# Fitting an antibody Fv to aspartate racemase

A phenylalanine near the end of a helix presents its aromatic ring to the antibody's third heavy-chain loop. It belongs to our target, an aspartate racemase from Enterobacterales, and the surrounding site combines helices, loops and a little beta strand.

Target sequence: MNDACVRPEWVGVIATQGTLEAGWYQHRLAQQDIEVVVPTEEELTQWFVPGCYAVKRGALKEGGEWLSLQANALFARGAQKLVLACTEVPVALEAVNAPFRHLTFDPAQALAERCSQLWQITR

Starting Fv, heavy and light variable domains: VH: QVQLVESGGGLVKPGGSLRLSCAASGFTLINLFTNWVRQAPGKGLEWVGRIQPKVPSYTTDHAAPVKGRFAISRDDSENTLYLQMNSLKTEDTAVYYCTTLAVEDEDGGSEITYVWGQGTMVTVSS VL: DIQMTQSPSSLSASVGDRVTITCRAGQSIRTPVNWYQQKPGKAPKLLIYANYDLQSGVPSRFSGSGSGTDFTLTISSLQREDFATYYCQQHHNTLSFGGGTKVEIK

Co-folded model of the target and the binder:
């Protein structure tokens, strides 16, 4: 691996509490030298959950407002990029034209790219 | 160009009150966490408090030395942060800064910027 | 809150010297460390974010390193404009700053 491919980053993960408690994303990202910032339980309750419910109701802009608060909390704790581990989040953030949208990533895409880089460098 | 500008500092007697303002330009505060940080003359940087975005409420946290005496508020329509300082003490003498982390939407990308104001001086003396 | 212990509190150095400043967190932190430069009468200026990334416009003689509990700011060849006070800062719950390191001309 070279420094450009396996450079330590600070990544926030937006996911359900159950997903975060299971530690799946934290473990997978740590294997690639990525530091993880996660929502607090209070943040999930006050912003993430209402945001996802709004999206499920079709209230995309309302959901985007809630989910932007969750995103900004992770940036405030030093996240440089966000992994959106919930399908409602990207749609909602697009609906509000979130200014950080280019720092957000699909978890499957991000993990697949890292795995491909690792295969190239004969682990 | 993103900017924070503090104002409202001055000389005040112990026990007095003062209200500081922090105006943002080039970006909006509405969804951002914002902080007040102070620096006594010849001393280091000390966190004073933080206010979170509006929903569900503008929850604030304060450092122990100022808790109950200082109150952080914001007016998102004026893009301005406030620090109300009551029951001032001589140890509150400091330069007060506001600071935040803003994400700017640039053509084709996003950029994180750590923003500090220039500071405003508060002197508490008899 | 996690306290940041910064050392040394002051140092004297000459132009061209290599300068190293350290911060130690009281326990392992899961958020990044920033480094600031402050000159008298001015607001702090960000130099390094995310432990080691240079802020735009910061000269390459500045570098950051470390993780967990130990973090370092290095100036590879000190210049006249680098005489200032330097602070580390962490984001765990609140903003916590190291006590500062004053770099003075020898």
């Amino acid at each position: 691996m070279n420094d450009a491919c396996v450079r330590p980053e600070w990544v926030g993960v937006i996911a359900t509490q159950g997903t975060l408690e299971a530690g799946w994303y934290q473990h997978r990202l740590a294997q690639q030298d990525i530091e993880v910032v996660v929502p607090t339980e209070e943040e999930l309750t006050q912003w993430f959950v209402p945001g996802c419910y709004a999206v499920k109701r079709g209230a995309l802009k309302e959901g985007g407002e809630w989910l932007s608060l969750q995103a900004n909390a992770l940036f405030a704790r030093g996240a440089q990029k966000l992994v959106l581990a919930c399908t409602e989040v990207p749609v909602a953030l697009e609906a509000v034209n979130a200014p950080f949208r280019h720092l957000t990533f699909d978890p499957a895409q991000a993990l697949a790219e890292r795995c491909s880089q690792l295969w190239q460098i004969t682990r | 160009q993103v900017q924070l500008v503090e104002s409202g500092g001055g000389l005040v007697k112990p026990g007095g009150s003062l209200r500081l303002s922090c105006a943002a330009s080039g970006f909006t505060l509405i969804n951002l966490f914002t902080n007040w940080v102070r620096q006594a003359p010849g001393k280091g940087l000390e966190w004073v408090g933080r206010i979170q975005p509006k929903v569900p409420s503008y929850t604030t946290d304060h450092a122990a030395p100022v808790k109950g005496r200082f109150a952080i508020s914001r007016d998102d329509s004026e893009n301005t942060l406030y620090l109300q300082m009551n029951s001032l003490k001589t140890e509150d003498t400091a330069v007060y800064y506001c600071t935040t982390l803003a994400v700017e939407d640039e053509d084709g990308g996003s950029e994180i910027t750590y923003v500090w104001g220039q500071g405003t001086m508060v002197t508490v003396s008899s | 809150d996690i306290q940041m212990t910064q050392s040394p509190s002051s140092l004297s150095a000459s132009v061209g010297d290599r300068v190293t400043i350290t911060c130690r967190a009281g326990q392992s932190i899961r958020t990044p460390v920033n480094w600031y430069q402050q000159k008298p009468g001015k607001a702090p200026k960000l130099l390094i974010y995310a432990n080691y990334d240079l802020q735009s416009g910061v000269p390459s003689r500045f570098s950051g390193s470390g993780s967990g509990t130990d973090f370092t700011l290095t100036i590879s060849s000190l210049q006249r404009e680098d005489f200032a006070t330097y602070y580390c800062q962490q984001h765990h719950n609140t903003l916590s700053f190291g006590g500062g390191t004053k770099v003075e001309i020898k």

Binder residues carry H: for the heavy chain or L: for the light chain, and target residues have no prefix. Numbering is sequential along each chain and follows no antibody scheme. All structures and binding effects here are computed, and would need confirming by experiment. Each mutant is built on the current lead, the best design so far, and compared with it.

1. With L:p.Tyr49Lys + L:p.Ala50Pro applied, binding to the target is predicted to fall. Framework residue L:Tyr49 grazes Gln80, and L:Ala50 in CDR-L2 rests against it. The lysine finds no lasting partner, while the proline only brushes Trp10 and Gly78. The Fv shifts, and H:Asp105 loses its salt bridge to Arg101, so a local change appears to unsettle both chains. The starting design remains the lead.

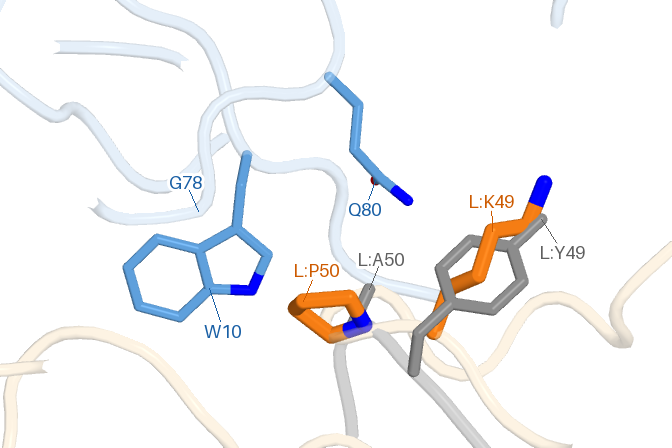
L:p.Tyr49Lys and L:p.Ala50Pro near Trp10, Gly78 and Gln80, with old side chains gray, new ones orange and target residues blue. Here and below, any dashes link polar atoms that lie close in one sampled model; only those that persist from model to model count as bonds in the text.

2. With H:p.Asn31Glu + H:p.Asp105Glu installed, the Fv is expected to prove a superior binder. In CDR-H1, H:Glu31 keeps the asparagine's contact with Leu69 and its backbone hydrogen bond to Asn72. In CDR-H3, H:Glu105 lies against Pro99 and pairs with Arg101, as the aspartate does. Longer side chains might reach these partners more comfortably, but the unchanged contacts do not explain the gain. Both replacements are carried forward.

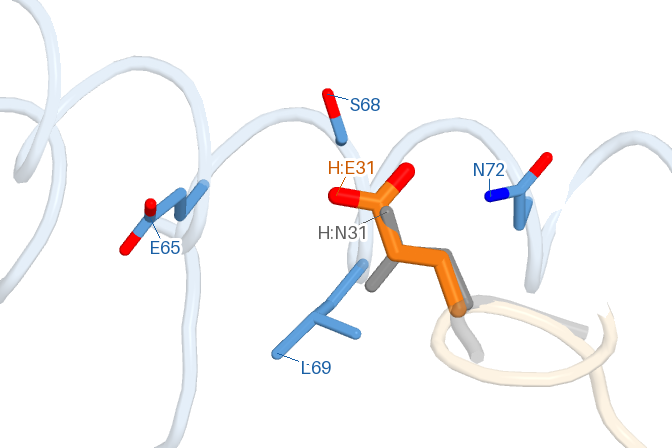
H:p.Asn31Glu beside Glu65, Ser68, Leu69 and Asn72.

3. The H:p.Glu31Tyr + H:p.Ile112Ser variant, set against the current lead, is modelled as a far weaker binder. No reliable complex emerges, so only the old contacts can guide us. H:Glu31 meets Leu69 and Asn72, while H:Ile112 in CDR-H3 nestles among Phe75, Gln80 and Leu103. A small, polar serine would cover that largely hydrophobic patch poorly, though this pair cannot separate its effect from the tyrosine's. Neither is kept.

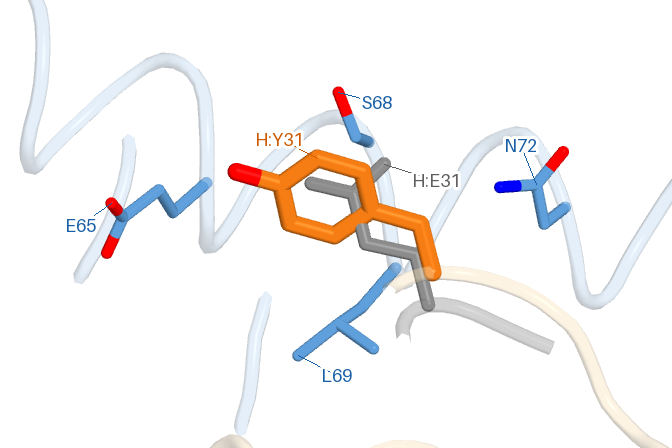
H:p.Glu31Tyr with Glu65, Ser68, Leu69 and Asn72.

4. With H:p.Pro56Ala + H:p.Leu101His applied, predicted binding is greatly enhanced. H:Leu101 in CDR-H3 simply leans on Phe75. Histidine keeps that contact, extends it to Asn72 and Ala76, and hydrogen-bonds to Asn72. A flat ring with polar nitrogens plausibly suits a helix face where an amide adjoins an aromatic group.

In CDR-H2, the proline's contact with Gln46 gives way to light alanine contacts with Trp47, Trp66 and Leu69. H:Phe33 gains Leu69, while H:Glu31 moves toward Ser68 and the like-charged Glu65. The replacements share the credit, and this becomes the current lead.

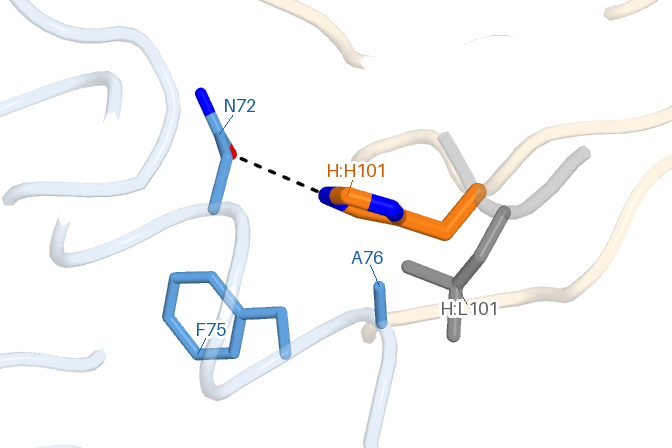
H:p.Leu101His alongside Asn72, Phe75 and Ala76.

5. With H:p.Gln52Leu + L:p.Tyr52Ser installed, the design should be a better binder, according to the prediction. H:Gln52 in CDR-H2 only skims Trp47 and Leu69, whereas leucine settles against Trp47, a natural match of hydrocarbon and indole. In CDR-L2, serine retains the tyrosine's contact with Arg7 but gives up Pro8. H:Phe33 also picks up Ala76. Closer hydrophobic packing is a reasonable explanation, although neither change is tested alone. Both join the lead.

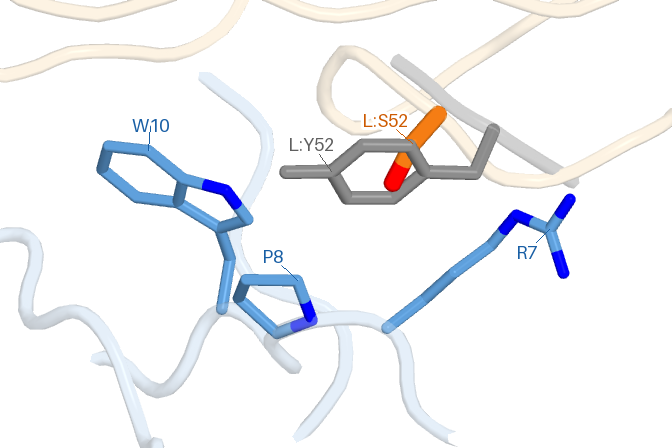
L:p.Tyr52Ser near Arg7, Pro8 and Trp10.

6. The H:p.Pro53Arg + L:p.His92Asp variant is predicted to bind far more weakly than the current lead. It cannot be placed on the target with confidence. H:Pro53 in CDR-H2 sits against Leu69, and L:His92 in CDR-L3 is only loosely near Thr40 and Arg77. Trading a compact, rigid ring for a long cation could disturb both the loop and its nonpolar contact, but the aspartate may also contribute. The lead stands.

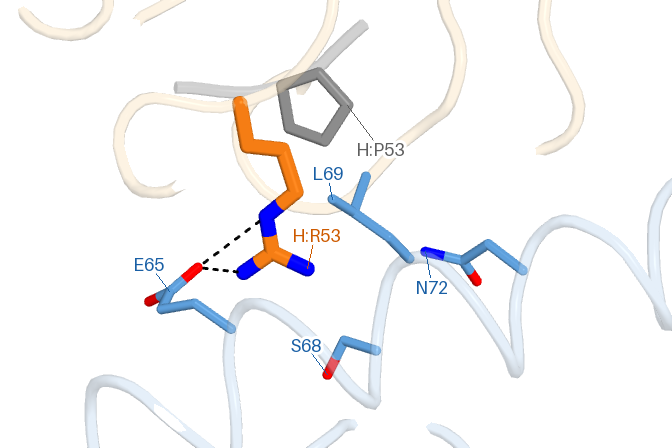
H:p.Pro53Arg with Glu65, Ser68, Leu69 and Asn72.

7. With L:p.Pro32Tyr + L:p.Asp53Gln applied, computed binding is reduced. L:Pro32 in CDR-L1 fits against Trp10 and Gly78. Tyrosine keeps Trp10 and reaches Val37 and Arg77, but leaves the glycine. In CDR-L2, glutamine swaps the aspartate's hydrogen bond to Gln80 for one to the Pro8 backbone, and also touches Trp10. Meanwhile L:Thr31 slides from Arg77 to Trp10. The new contacts apparently do not repay the lost ones, and the mutant is dropped.

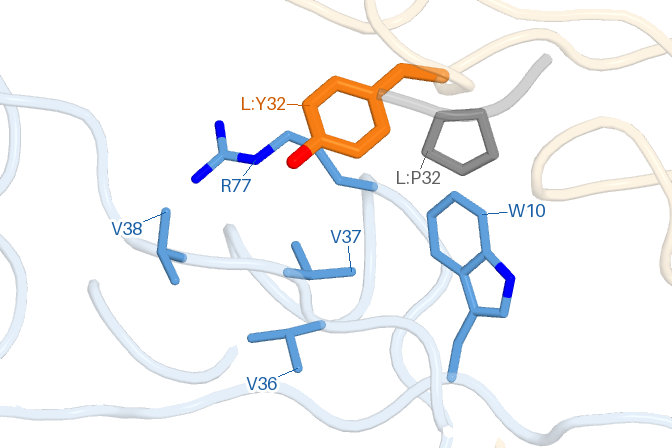
L:p.Pro32Tyr near Trp10, Val36, Val37, Val38 and Arg77, with the old binder laid onto the new pose.

8. With H:p.Leu52Thr + H:p.Ala56Pro installed, the Fv is expected to be a markedly inferior binder. The shorter, more polar threonine loses the leucine's hold on Trp47 and finds no stable substitute. The restored proline meets Trp66 more firmly than alanine does, but H:Glu31 comes away from Glu65 and Ser68. This mutant alters one position from each of mutants 4 and 5, and either could account for the loss. H:Leu52 and H:Ala56 stay.

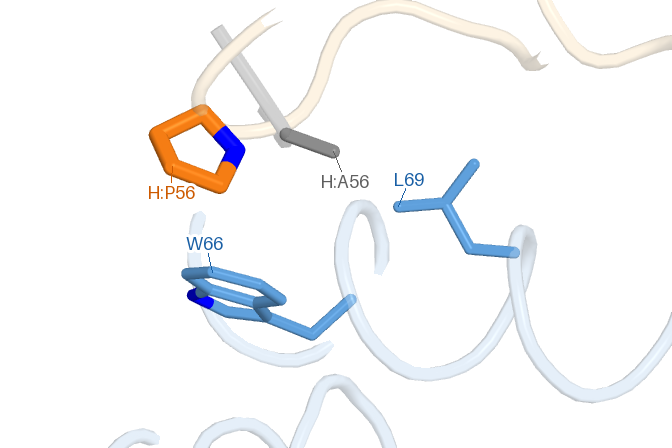
H:p.Ala56Pro beside Trp66 and Leu69.

9. The H:p.Leu32Val + L:p.Pro32Asn variant, set against the current lead, is a much weaker binder in the model. H:Leu32 in CDR-H1 lies against Asn72, which valine, a carbon shorter, scarcely reaches. On the light chain, asparagine abandons Trp10 and Gly78 for Arg77, and L:Thr31 again moves from Arg77 to Trp10. Both chains thus seem to lose a close fit, and both replacements are discarded.

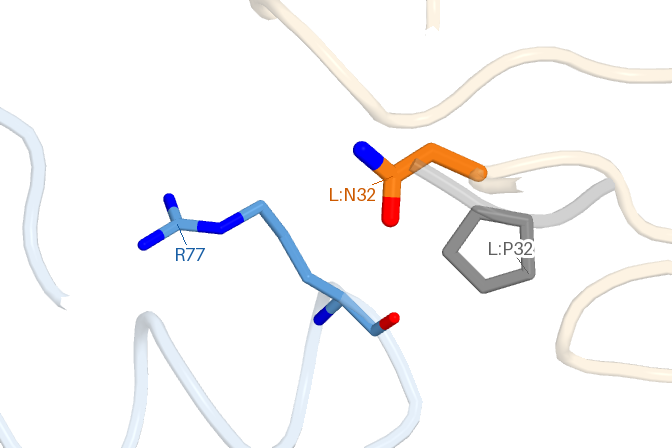
L:p.Pro32Asn next to Arg77, with the old binder laid onto the new pose.

10. With H:p.Tyr114Met + L:p.Ala50Leu applied, binding is predicted to be roughly maintained. H:Tyr114 in CDR-H3 hydrogen-bonds to the Phe75 backbone, while methionine, lacking a hydroxyl, makes no consistent contact. L:Leu50 keeps the alanine's partners, Trp10 and Gln80, and adds Gly78. Elsewhere, L:His92 gains a backbone hydrogen bond with Arg77, H:His101 loses Phe75, and L:Asp53 leaves Gln80 and nears the like-charged Glu9. Gains and losses may cancel, and the lead is unchanged.

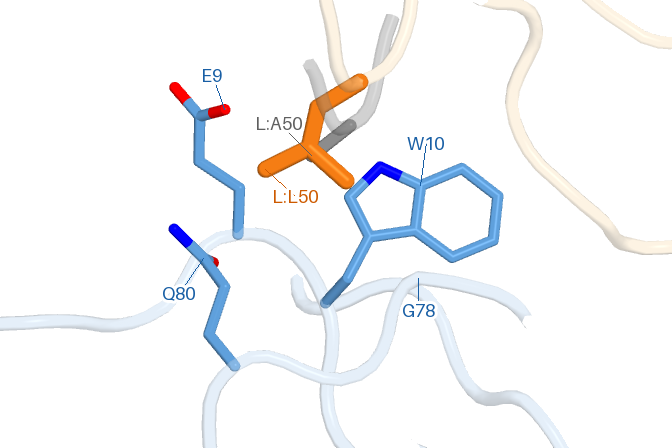
L:p.Ala50Leu among Glu9, Trp10, Gly78 and Gln80.

11. With L:p.Pro32Glu + L:p.His91Tyr installed, the design is projected to be a far poorer binder. Glutamate gives up Trp10 and Gly78 and only grazes Arg77, forming no salt bridge despite the opposite charges. L:His91 in CDR-L3 touches Ala76 and Arg77 and hydrogen-bonds to the Ala76 backbone. The longer tyrosine bonds to the Arg77 backbone instead and loses Ala76. L:Asp53 also turns from Gln80 to Trp10. The light chain seems less well seated at this helix end, and neither change is retained.

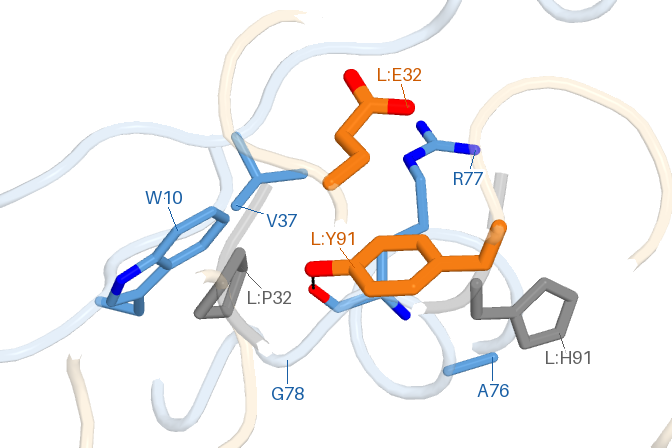
L:p.His91Tyr and L:p.Pro32Glu with Trp10, Val37, Ala76, Arg77 and Gly78.

12. The H:p.Glu31Tyr + H:p.Glu111Trp variant is computed to bind about as well as the current lead. Tyrosine removes the like-charge pairing with Glu65, preserves the contacts with Glu65, Ser68 and Asn72, and adds Val96. Position 111 in CDR-H3 stays peripheral: glutamate brushes Leu103, and tryptophan brushes Leu103 and Gln80. L:Asp53 loses its bond to Gln80, and the lead stays. Since H:Tyr31 is tolerated here, H:Ser112 becomes the likelier culprit in mutant 3, albeit on an earlier background.

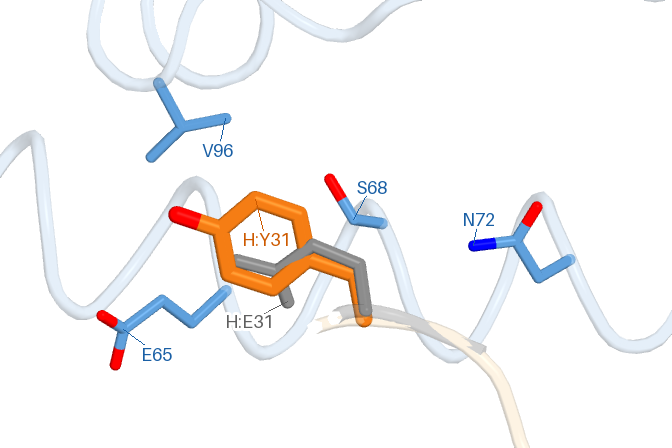
H:p.Glu31Tyr near Glu65, Ser68, Asn72 and Val96.

13. With H:p.Tyr114His + L:p.Pro32Gly applied, modelled binding drops sharply. Histidine does not reproduce the tyrosine's hydrogen bond to the Phe75 backbone. Glycine makes a backbone-to-backbone bond with Arg77, but has no side chain to lay against Trp10 and Gly78 and probably loosens the loop. H:Glu31 and H:His101 also shed contacts. Mutant 10 loses the same tyrosine bond at little net cost, which points tentatively to the glycine. The pair is set aside.

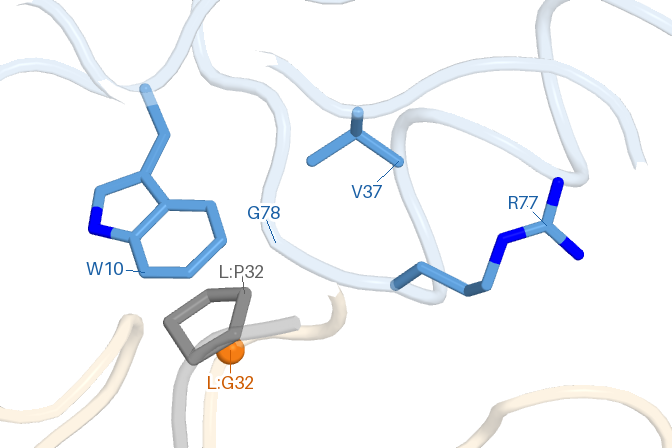
L:p.Pro32Gly with Trp10, Val37, Arg77 and Gly78.

14. With H:p.Val103Pro + L:p.Arg30Tyr installed, the Fv is forecast to be a greatly inferior binder. The modelling settles on no trustworthy arrangement. H:Val103 in CDR-H3 rests on Pro99 and Phe100, whereas L:Arg30 in CDR-L1 just skirts Trp10, Val36 and Val37. Proline restricts the backbone and removes its amide hydrogen, so it might bend CDR-H3 away from its hydrophobic partners. An effect of the tyrosine cannot be excluded, and neither is adopted.

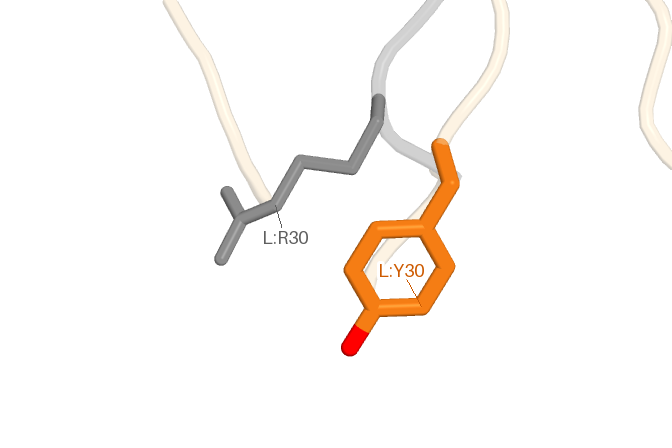
L:p.Arg30Tyr, with the variant laid onto the earlier design's pose and no target residue close enough to draw.

15. The H:p.Glu31Tyr + L:p.Pro32Tyr variant, set against the current lead, is a far weaker predicted binder. H:Tyr31 makes the same contacts as in mutant 12. L:Tyr32 meets Val37 and Arg77 but neither Trp10 nor Gly78, and the links from H:Phe33 to Leu69, L:Thr31 to Arg77 and L:Asp53 to Gln80 disappear. The comparison with mutant 12 suggests that the light-chain tyrosine is mainly responsible. The lead holds.

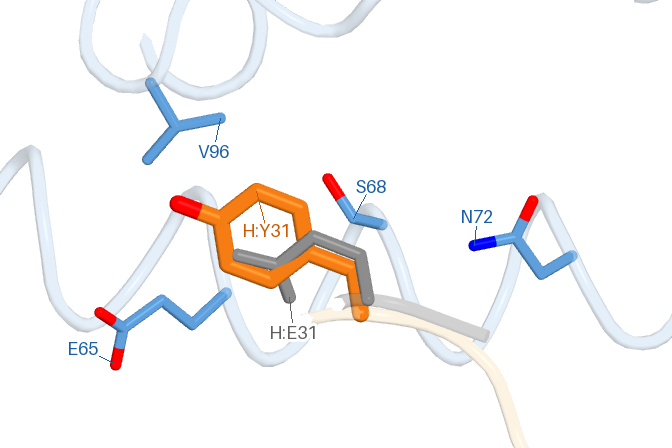
H:p.Glu31Tyr beside Glu65, Ser68, Asn72 and Val96.

16. With H:p.Glu31Pro + H:p.Val103Ile applied, binding is expected to stay about the same. Proline loses the contacts with Glu65 and Ser68, along with the charge repulsion, yet keeps the backbone hydrogen bond to Asn72. That bond may matter more than the side chain at this position. Isoleucine, branched and nonpolar like valine, covers the same Pro99 and Phe100. With no clear gain, neither is carried forward.

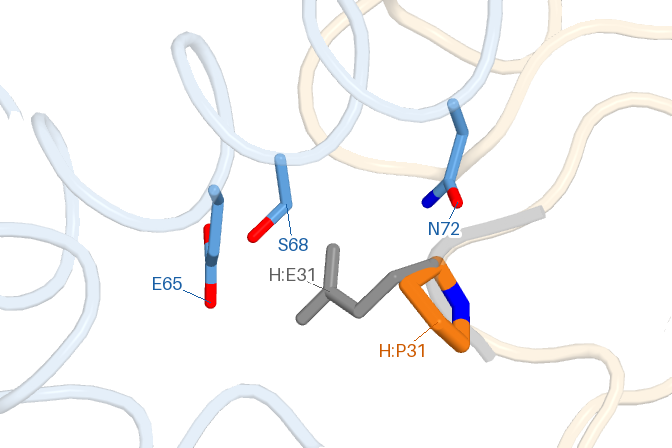
H:p.Glu31Pro near Glu65, Ser68 and Asn72.

The best design overall is mutant 5, which has a confidently modelled interface and is predicted to bind far better than the starting Fv. It carries H:p.Asn31Glu + H:p.Gln52Leu + H:p.Pro56Ala + H:p.Leu101His + H:p.Asp105Glu + L:p.Tyr52Ser.

Final sequence: VH: QVQLVESGGGLVKPGGSLRLSCAASGFTLIELFTNWVRQAPGKGLEWVGRILPKVASYTTDHAAPVKGRFAISRDDSENTLYLQMNSLKTEDTAVYYCTTHAVEEEDGGSEITYVWGQGTMVTVSS VL: DIQMTQSPSSLSASVGDRVTITCRAGQSIRTPVNWYQQKPGKAPKLLIYANSDLQSGVPSRFSGSGSGTDFTLTISSLQREDFATYYCQQHHNTLSFGGGTKVEIK

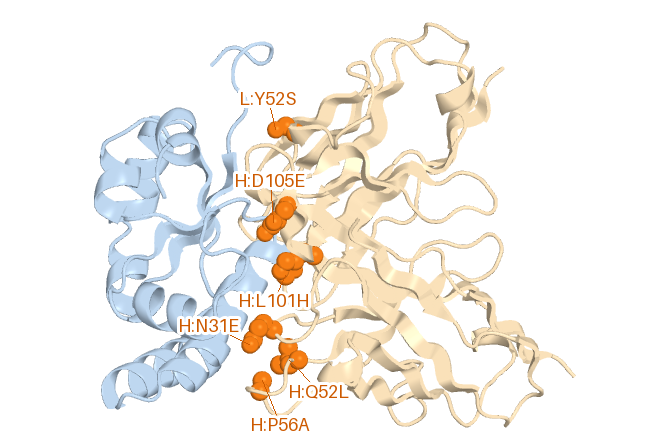
The whole final complex, with the target pale blue, the binder pale orange and side chains that differ from the start as orange spheres.

So what does this target want? Because the replacements come in pairs, single-position preferences remain inferences. On the helix face from Leu69 to Ala76, the predictions favor nonpolar cover with well-placed hydrogen bonds: H:Phe33 and H:Pro53 on Leu69, H:Leu32 on Asn72, and a polar ring, H:His101, bridging Asn72 and Phe75. They also favor aliphatic side chains against the target's aromatics, with H:Leu52 at Trp47, valine or isoleucine at H:103 by Phe100, and H:Ile112 at Phe75 and Leu103. Alanine is the favored neighbor at H:56.

On the light chain, they favor compact L:Pro32 against Trp10 and Gly78, since every mutant replacing it loses the Gly78 contact and fares worse. L:His91 bonds to the Ala76 backbone, while L:Tyr49, L:Ala50 and L:Asp53 hold Gln80. There appears to be more freedom at H:111, and at H:31 while its backbone bond to Asn72 survives. The predictions argue against small polar residues at the hydrophobic contacts, proline at H:103 or L:50, arginine at H:53, and trading a snug existing fit for a larger side chain that reaches elsewhere.